# Minibinder variants against a Pseudomonas DUF4822 domain-containing protein

Target, a DUF4822 domain-containing protein from Pseudomonas: MTDIIKNIKLGINSENKPQDLAHKIAADERFDVKFSKPFPPIEKFEATHTWYASFTGDSRSIIGRHQTLQNFYQLTLITPRELKSGTYKLEDYGPGKHSVVFMVDGVSIKGGSVTYDVDDSRKSVKATLKFDIVYESTPYTVAADIFLLATGEL

Starting minibinder: MTFEEYFIRELRRLPSTEARLEMAAVFQAVQFALAASPEAAREVLRQGRDSLPAEEGDPLAEVRRRLEVFVEIAERHGFGEVPEEYVR

Backbone model:
Amino acid sequence: MTDIIKNIKLGINSENKPQDLAHKIAADERFDVKFSKPFPPIEKFEATHTWYASFTGDSRSIIGRHQTLQNFYQLTLITPRELKSGTYKLEDYGPGKHSVVFMVDGVSIKGGSVTYDVDDSRKSVKATLKFDIVYESTPYTVAADIFLLATGEL
Amino acid sequence: MTFEEYFIRELRRLPSTEARLEMAAVFQAVQFALAASPEAAREVLRQGRDSLPAEEGDPLAEVRRRLEVFVEIAERHGFGEVPEEYVR
């Protein structure tokens, strides 16, 4: 049995980089990220790869990655496995909790909320996310408008 | 500084995209495991460390060395605030 890290299939392991990419964003999907003002680490977040799946069986994850040859930036929502439509406060990790990860150095996440519209019969999720961050002592609000189809088991 | 913030900082300080992506994969697996329990997350973190080469000269050995520090933090202090002596 291979370790969980190599089975995530997000293309992060260098030996598995392009061949293990799970999903490039499709024309009928969206992962639109906006900042309240120009955000120095990322002029424009343009998701190149997206995932909506359960990777561990204990949660679902909604992932958008902006990947170039030199860098990558990633925004991840982590949810309970039994995700229901509704509005949830973003919290630290834990069972039953909704959390956000924003993979940018120097960012402190200060809180926010997410509204999900889940359709398990169509294997789709709509998410409206808004959270606050501080970067180099300057506050920003990050907003995301997401619509994804499942890329793996939910 | 939180565990997450410190982990991302150390990840971004790695000299190559290959090393950064490797450490990012471990980080994501730990985060997914935290949805289950802190114990599951510690095990995933240890497995991530153990999956990497230890030998001097291997470009991914630096990732392993960094993960050794994060295993220590997770085992002694958990996944919340990182003690000041590590962050310096």

All structures and outcomes here are computed predictions, and none comes from a measurement.

## Helix 2 against target Q74 and F72

Provided Q28I is present, the binder's hold on the target is predicted to loosen sharply relative to the starting design, which is the initial reference. Q28, on binder helix 2, hydrogen bonds to target Q74. Isoleucine has no polar group to continue that bond, and the variant cannot be placed on the target with confidence. The missing amide is a plausible cause, though there are no reliable new contacts to inspect.

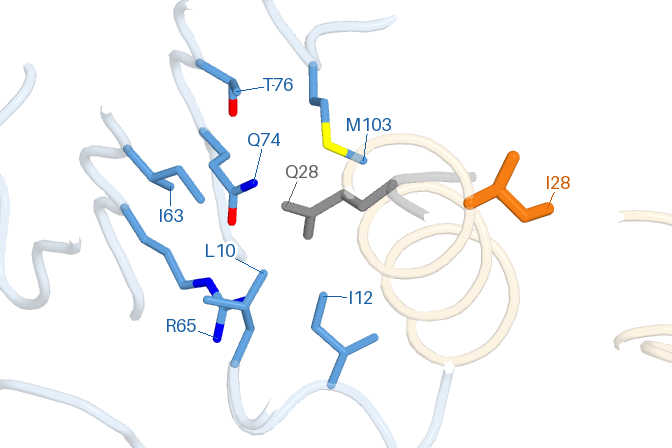
Q28I laid onto the reference pose near target Q74, T76 and M103, with the old side chain gray, the new one orange and target residues blue. Here and below, any dashes link polar atoms that lie close in one sampled model; the text counts only contacts that most of the models share.

The Q28L variant shows greatly reduced predicted binding. Leucine suits a helix better than isoleucine does, yet it also removes the group that bonds to target Q74 and leaves the binder's placement uncertain. Since both hydrophobic shapes fare badly, the position probably depends on glutamine's polar end.

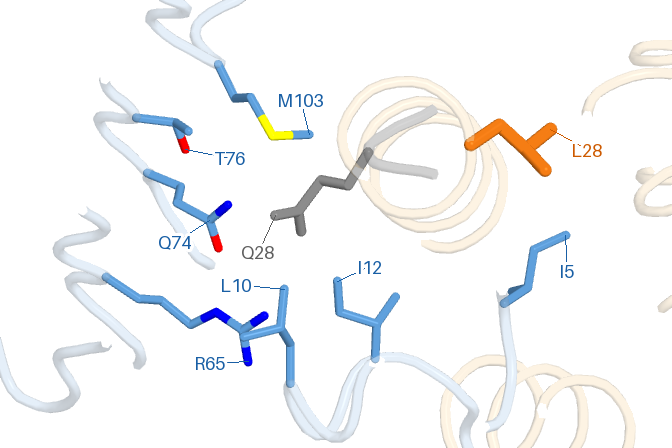
Q28L laid onto the reference pose, with target R65, Q74, T76 and M103.

Following A24R, the modelled complex shows severely impaired binding. A24, a turn earlier on helix 2, rests its methyl group against target F72. With arginine there, no dependable binding arrangement emerges. A long, charged side chain likely finds no room where the helix lies so close to an aromatic ring.

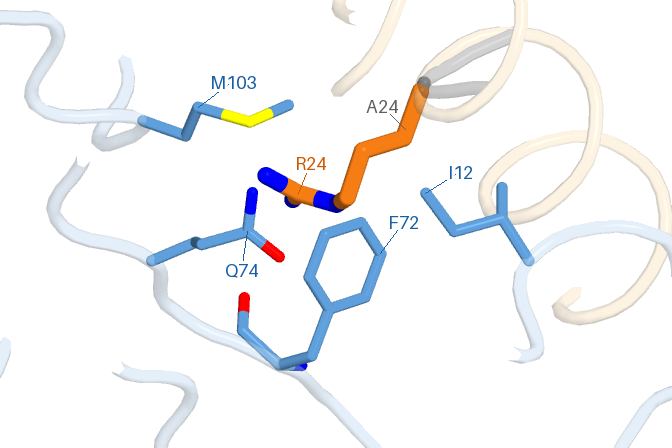
A24R superimposed on the reference pose, beside target I12, F72, Q74 and M103.

With L21I present, the binder's hold is expected to loosen. L21 on helix 2 touches both I12 and F72 of the target, whereas isoleucine keeps only F72. Binder T17 also loses its hydrogen bond to the backbone of target Q70. Isoleucine branches closer to the backbone than leucine, so the result suggests that shape matters here along with hydrophobicity. The starting design remains the reference.

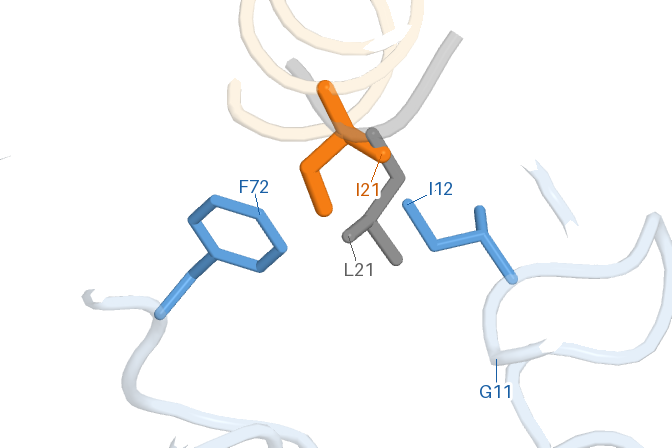
L21I with target G11, I12 and F72.

## Helix 1 along target D105 and Y93

The R12F variant shows greatly improved predicted binding. R12, on binder helix 1, hydrogen bonds to the backbone of target F72 and leans on D105. Phenylalanine gives up that bond but settles against target N71, F72, M103, V104 and D105. Covering this largely hydrophobic patch with a rigid ring appears to outweigh both the lost bond and a lost contact between binder I8 and target V104. R12F is carried forward, and this variant becomes the reference.

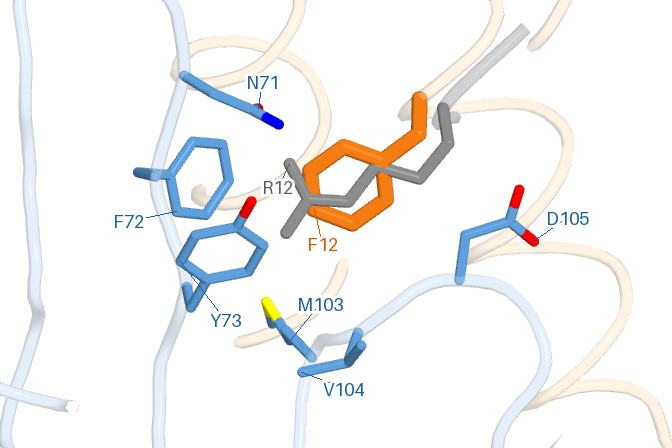
R12F among target N71, F72, M103, V104 and D105.

Following E4M, the complex shows essentially unchanged computed binding. E4 on helix 1 hydrogen bonds to target Y93, and methionine lies against the same tyrosine instead. Binder F27 also picks up a contact with target V101. Tyrosine offers both a hydroxyl and a ring face, so polar and nonpolar partners may serve about equally well. The reference keeps E4.

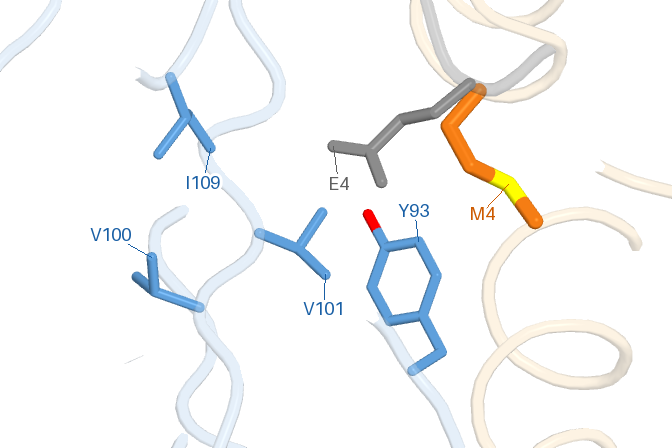
E4M beside target Y93, V100, V101 and I109.

## The flanks at target K9 and F55

Provided S51A is present, the binder's predicted hold stays about the same. S51, on binder helix 3, only grazes target K9, and alanine makes no lasting contact with the target. The serine hydroxyl seems to contribute little, and the change is not kept.

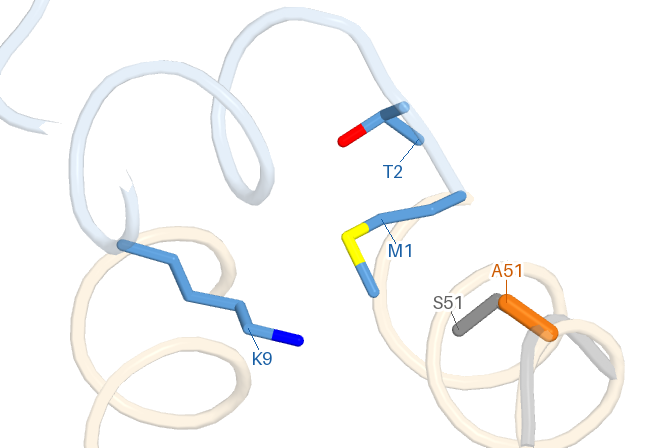
S51A near target M1, T2 and K9.

The F32E variant shows roughly unchanged predicted binding. F32 on helix 2 nestles among target I8, F55, T56, S61 and I78. Glutamate uses the site differently, hydrogen bonding to the backbone of target F55 and T56 and to the side chains of T56 and S61, while its own backbone bonds to target S59.

Elsewhere, binder Q28 gains a bond to target S61 and trades contact with M103 for I63. Binder Q31 reaches target I78, but both it and binder E4 lose their bonds to target Y93. The site evidently offers polar groups as well as hydrophobic surface, and the gains and losses may cancel. The reference keeps F32.

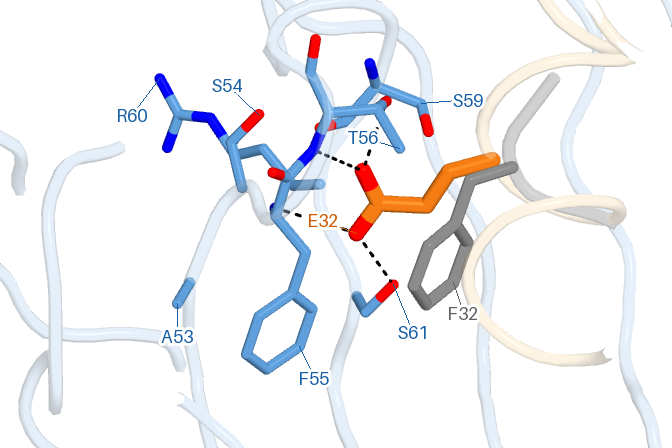
F32E with target F55, T56, S59 and S61.

## The patch around target N71 and F72

Following F12V, the modelled complex shows strongly impaired binding. The reference's F12 spans target N71, F72, M103, V104 and D105, of which valine reaches only D105. Binder T17 loses its bonds to the backbone of target L69 and Q70, and binder Q28 parts from target M103. New contacts form, including a salt bridge from binder R13 to target D105, but do not compensate. Taken with the arginine result, this suggests that position 12 needs a side chain that is both large and nonpolar.

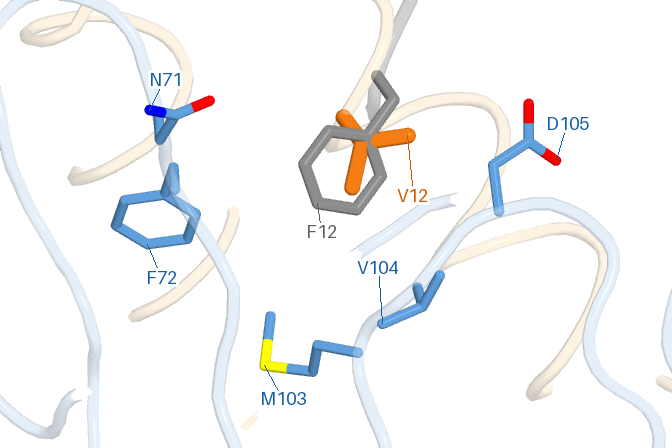
F12V facing target N71, F72, M103, V104 and D105.

With L21S in place, the binder's hold is predicted to weaken. In this reference, L21 lies against target R65 and F72, while serine only brushes Q67 and F72. Binder Q28 gains a hydrogen bond to target R65, but the bond from binder T17 to the target's Q70 backbone disappears, as it does with L21I. Leucine may both fill this spot and keep the start of helix 2 seated.

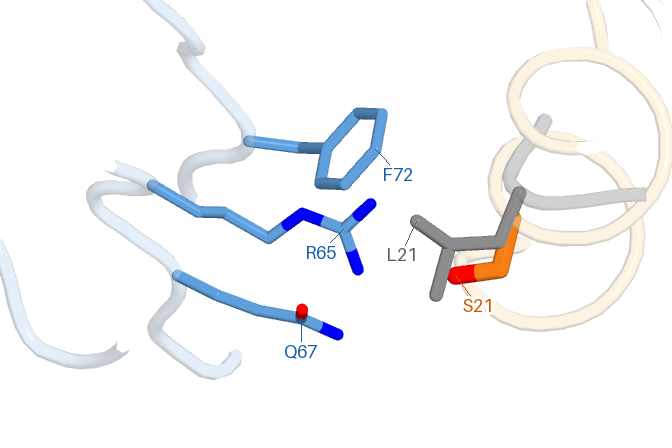
L21S beside target R65, Q67 and F72.

The R20V variant shows much weaker predicted binding. R20 on helix 2 hydrogen bonds to target N71 and lies along F72. With valine, the binder adopts a different pose in which position 20 meets target Y93. Arginine's long stem and polar tip probably help fix the helix in register, a job that a short hydrophobic residue cannot do.

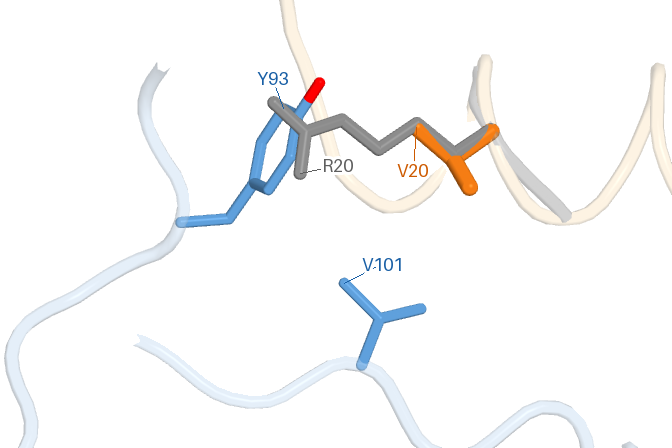
R20V with the reference binder laid onto the new pose, near target Y93 and V101.

## The rim at target Y93, G94 and K9

Following A35D, computed binding is severely impaired. A35, late in helix 2, makes only glancing contact with target D58, S59, G94 and P95. Aspartate presses against target G94 and hydrogen bonds to its backbone, while binder A36 loses contact with target D58 and binder R9 with target D105. A carboxylate this close to D58 may be repelled, or may simply crowd the gap between the target's loops.

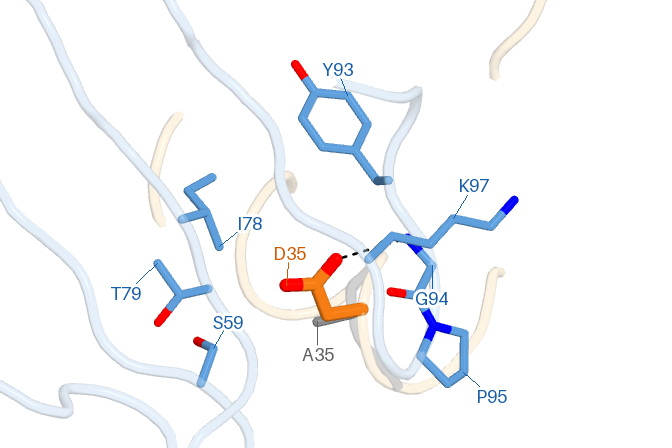
A35D among target S59, Y93, G94 and P95.

Provided L34F is present, the binder's hold is expected to stay much as it is. Leucine and phenylalanine at this helix 2 position both rest on target Y93, and the variant adds a contact between binder A35 and target D58. The larger ring finds no new partner of its own, which may explain why it brings no clear gain. L34 stays in the reference.

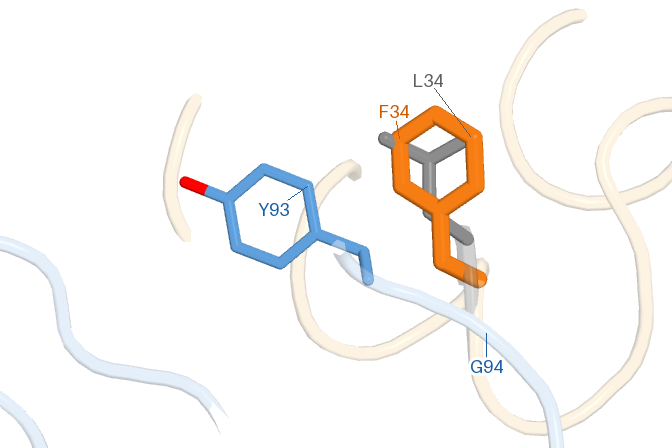
L34F next to target Y93 and G94.

The S51T variant shows about the same predicted binding as the reference. Threonine, like serine, merely skims target K9, although binder L21 gains a contact with target I12. Together with S51A, this suggests that position 51 is peripheral and accepts various small residues. The change is not carried forward.

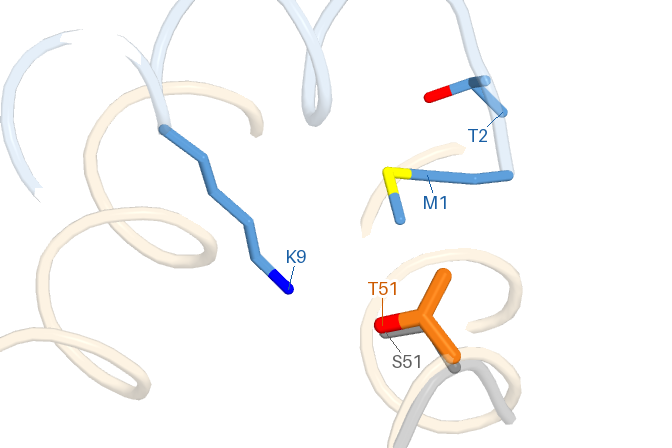
S51T with target M1, T2 and K9.

## The target surface from D92 to D105

Following E4R, the modelled complex shows little change in binding. Arginine replaces the hydrogen bond to target Y93 with packing against it, and forms a salt bridge with target D92. Binder F27 and F79 gain contacts with target V101 and Y93 respectively, but binder Q31 lets go of Y93. That loss may offset the salt bridge, and exposed charge pairs often add little in any case. The reference keeps E4.

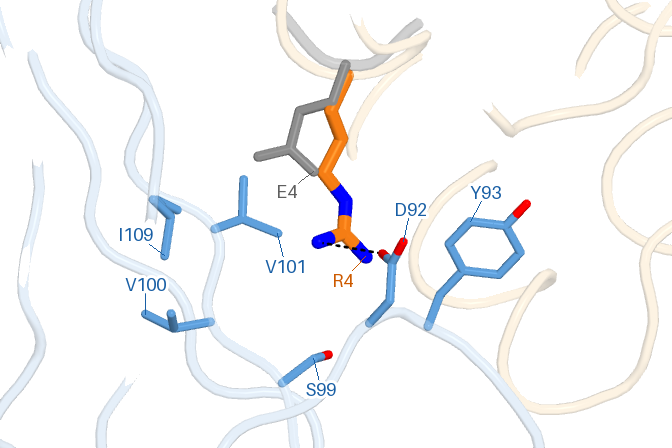
E4R near target D92, Y93, S99 and V101.

With R9P present, the binder's hold is predicted to loosen. R9 on helix 1 lies against target D105, which proline hardly reaches. A new contact between binder A35 and target D58 does not make up the difference. Proline also lacks the backbone NH that a helix relies on, so it may disturb the segment that presents binder F12.

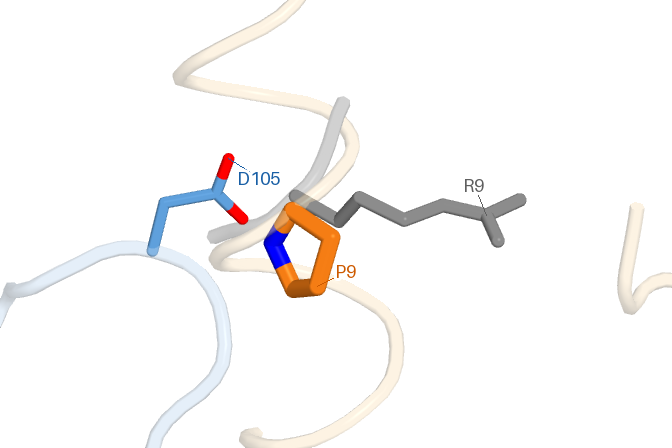
R9P beside target D105.

The Q31R variant shows improved predicted binding. Q31 on helix 2 hydrogen bonds to target Y93 and touches Y93 and V101. Arginine instead lies across target I78 and V101 and hydrogen bonds to S99 and the backbone of V100. Binder E4 loses its bond to target Y93, while binder F79 gains contact with that tyrosine and binder A35 with target D58. Arginine seems to suit these strands because its stem covers hydrophobic side chains while its tip reaches hydrogen bond acceptors. Q31R is carried forward.

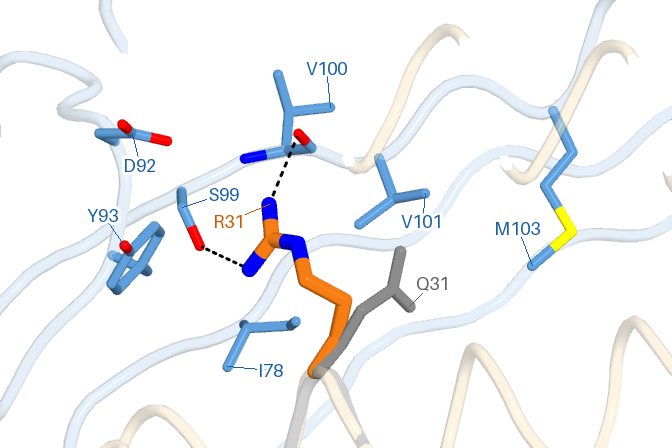
Q31R with target I78, Y93, S99, V100 and V101.

## The whole interface

The best design overall is R12F+Q31R: MTFEEYFIRELFRLPSTEARLEMAAVFQAVRFALAASPEAAREVLRQGRDSLPAEEGDPLAEVRRRLEVFVEIAERHGFGEVPEEYVR

Its predicted binding is far better than that of the starting design, and its interface is modelled with confidence.

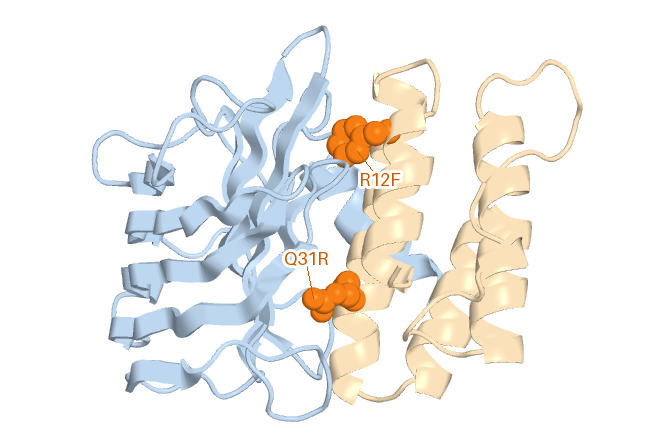
The whole final complex, with the target pale blue, the binder pale orange and the R12F+Q31R side chains as orange spheres.

The predictions favor a binder that covers the hydrophobic patch at target F72 and M103 and places hydrogen bonds around it. On the binder, that means a large nonpolar ring at position 12, leucine at 21 and a small residue such as alanine at 24. The favored polar residues are R20 for target N71, Q28 for target Q74 or T76 (its partner in the final model), and R31 for target S99 and the V100 backbone.

Other binder positions leave more choice. Predicted binding is similar with glutamate, methionine or arginine at 4, phenylalanine or glutamate at 32, leucine or phenylalanine at 34, and serine, alanine or threonine at 51.

The predictions disfavor isoleucine or leucine at binder position 28, valine at 12 or 20, arginine at 12 or 24, and isoleucine or serine at 21. They also count against proline at 9, within helix 1, and aspartate at 35, where a small, neutral alanine appears to fit better beside target D58.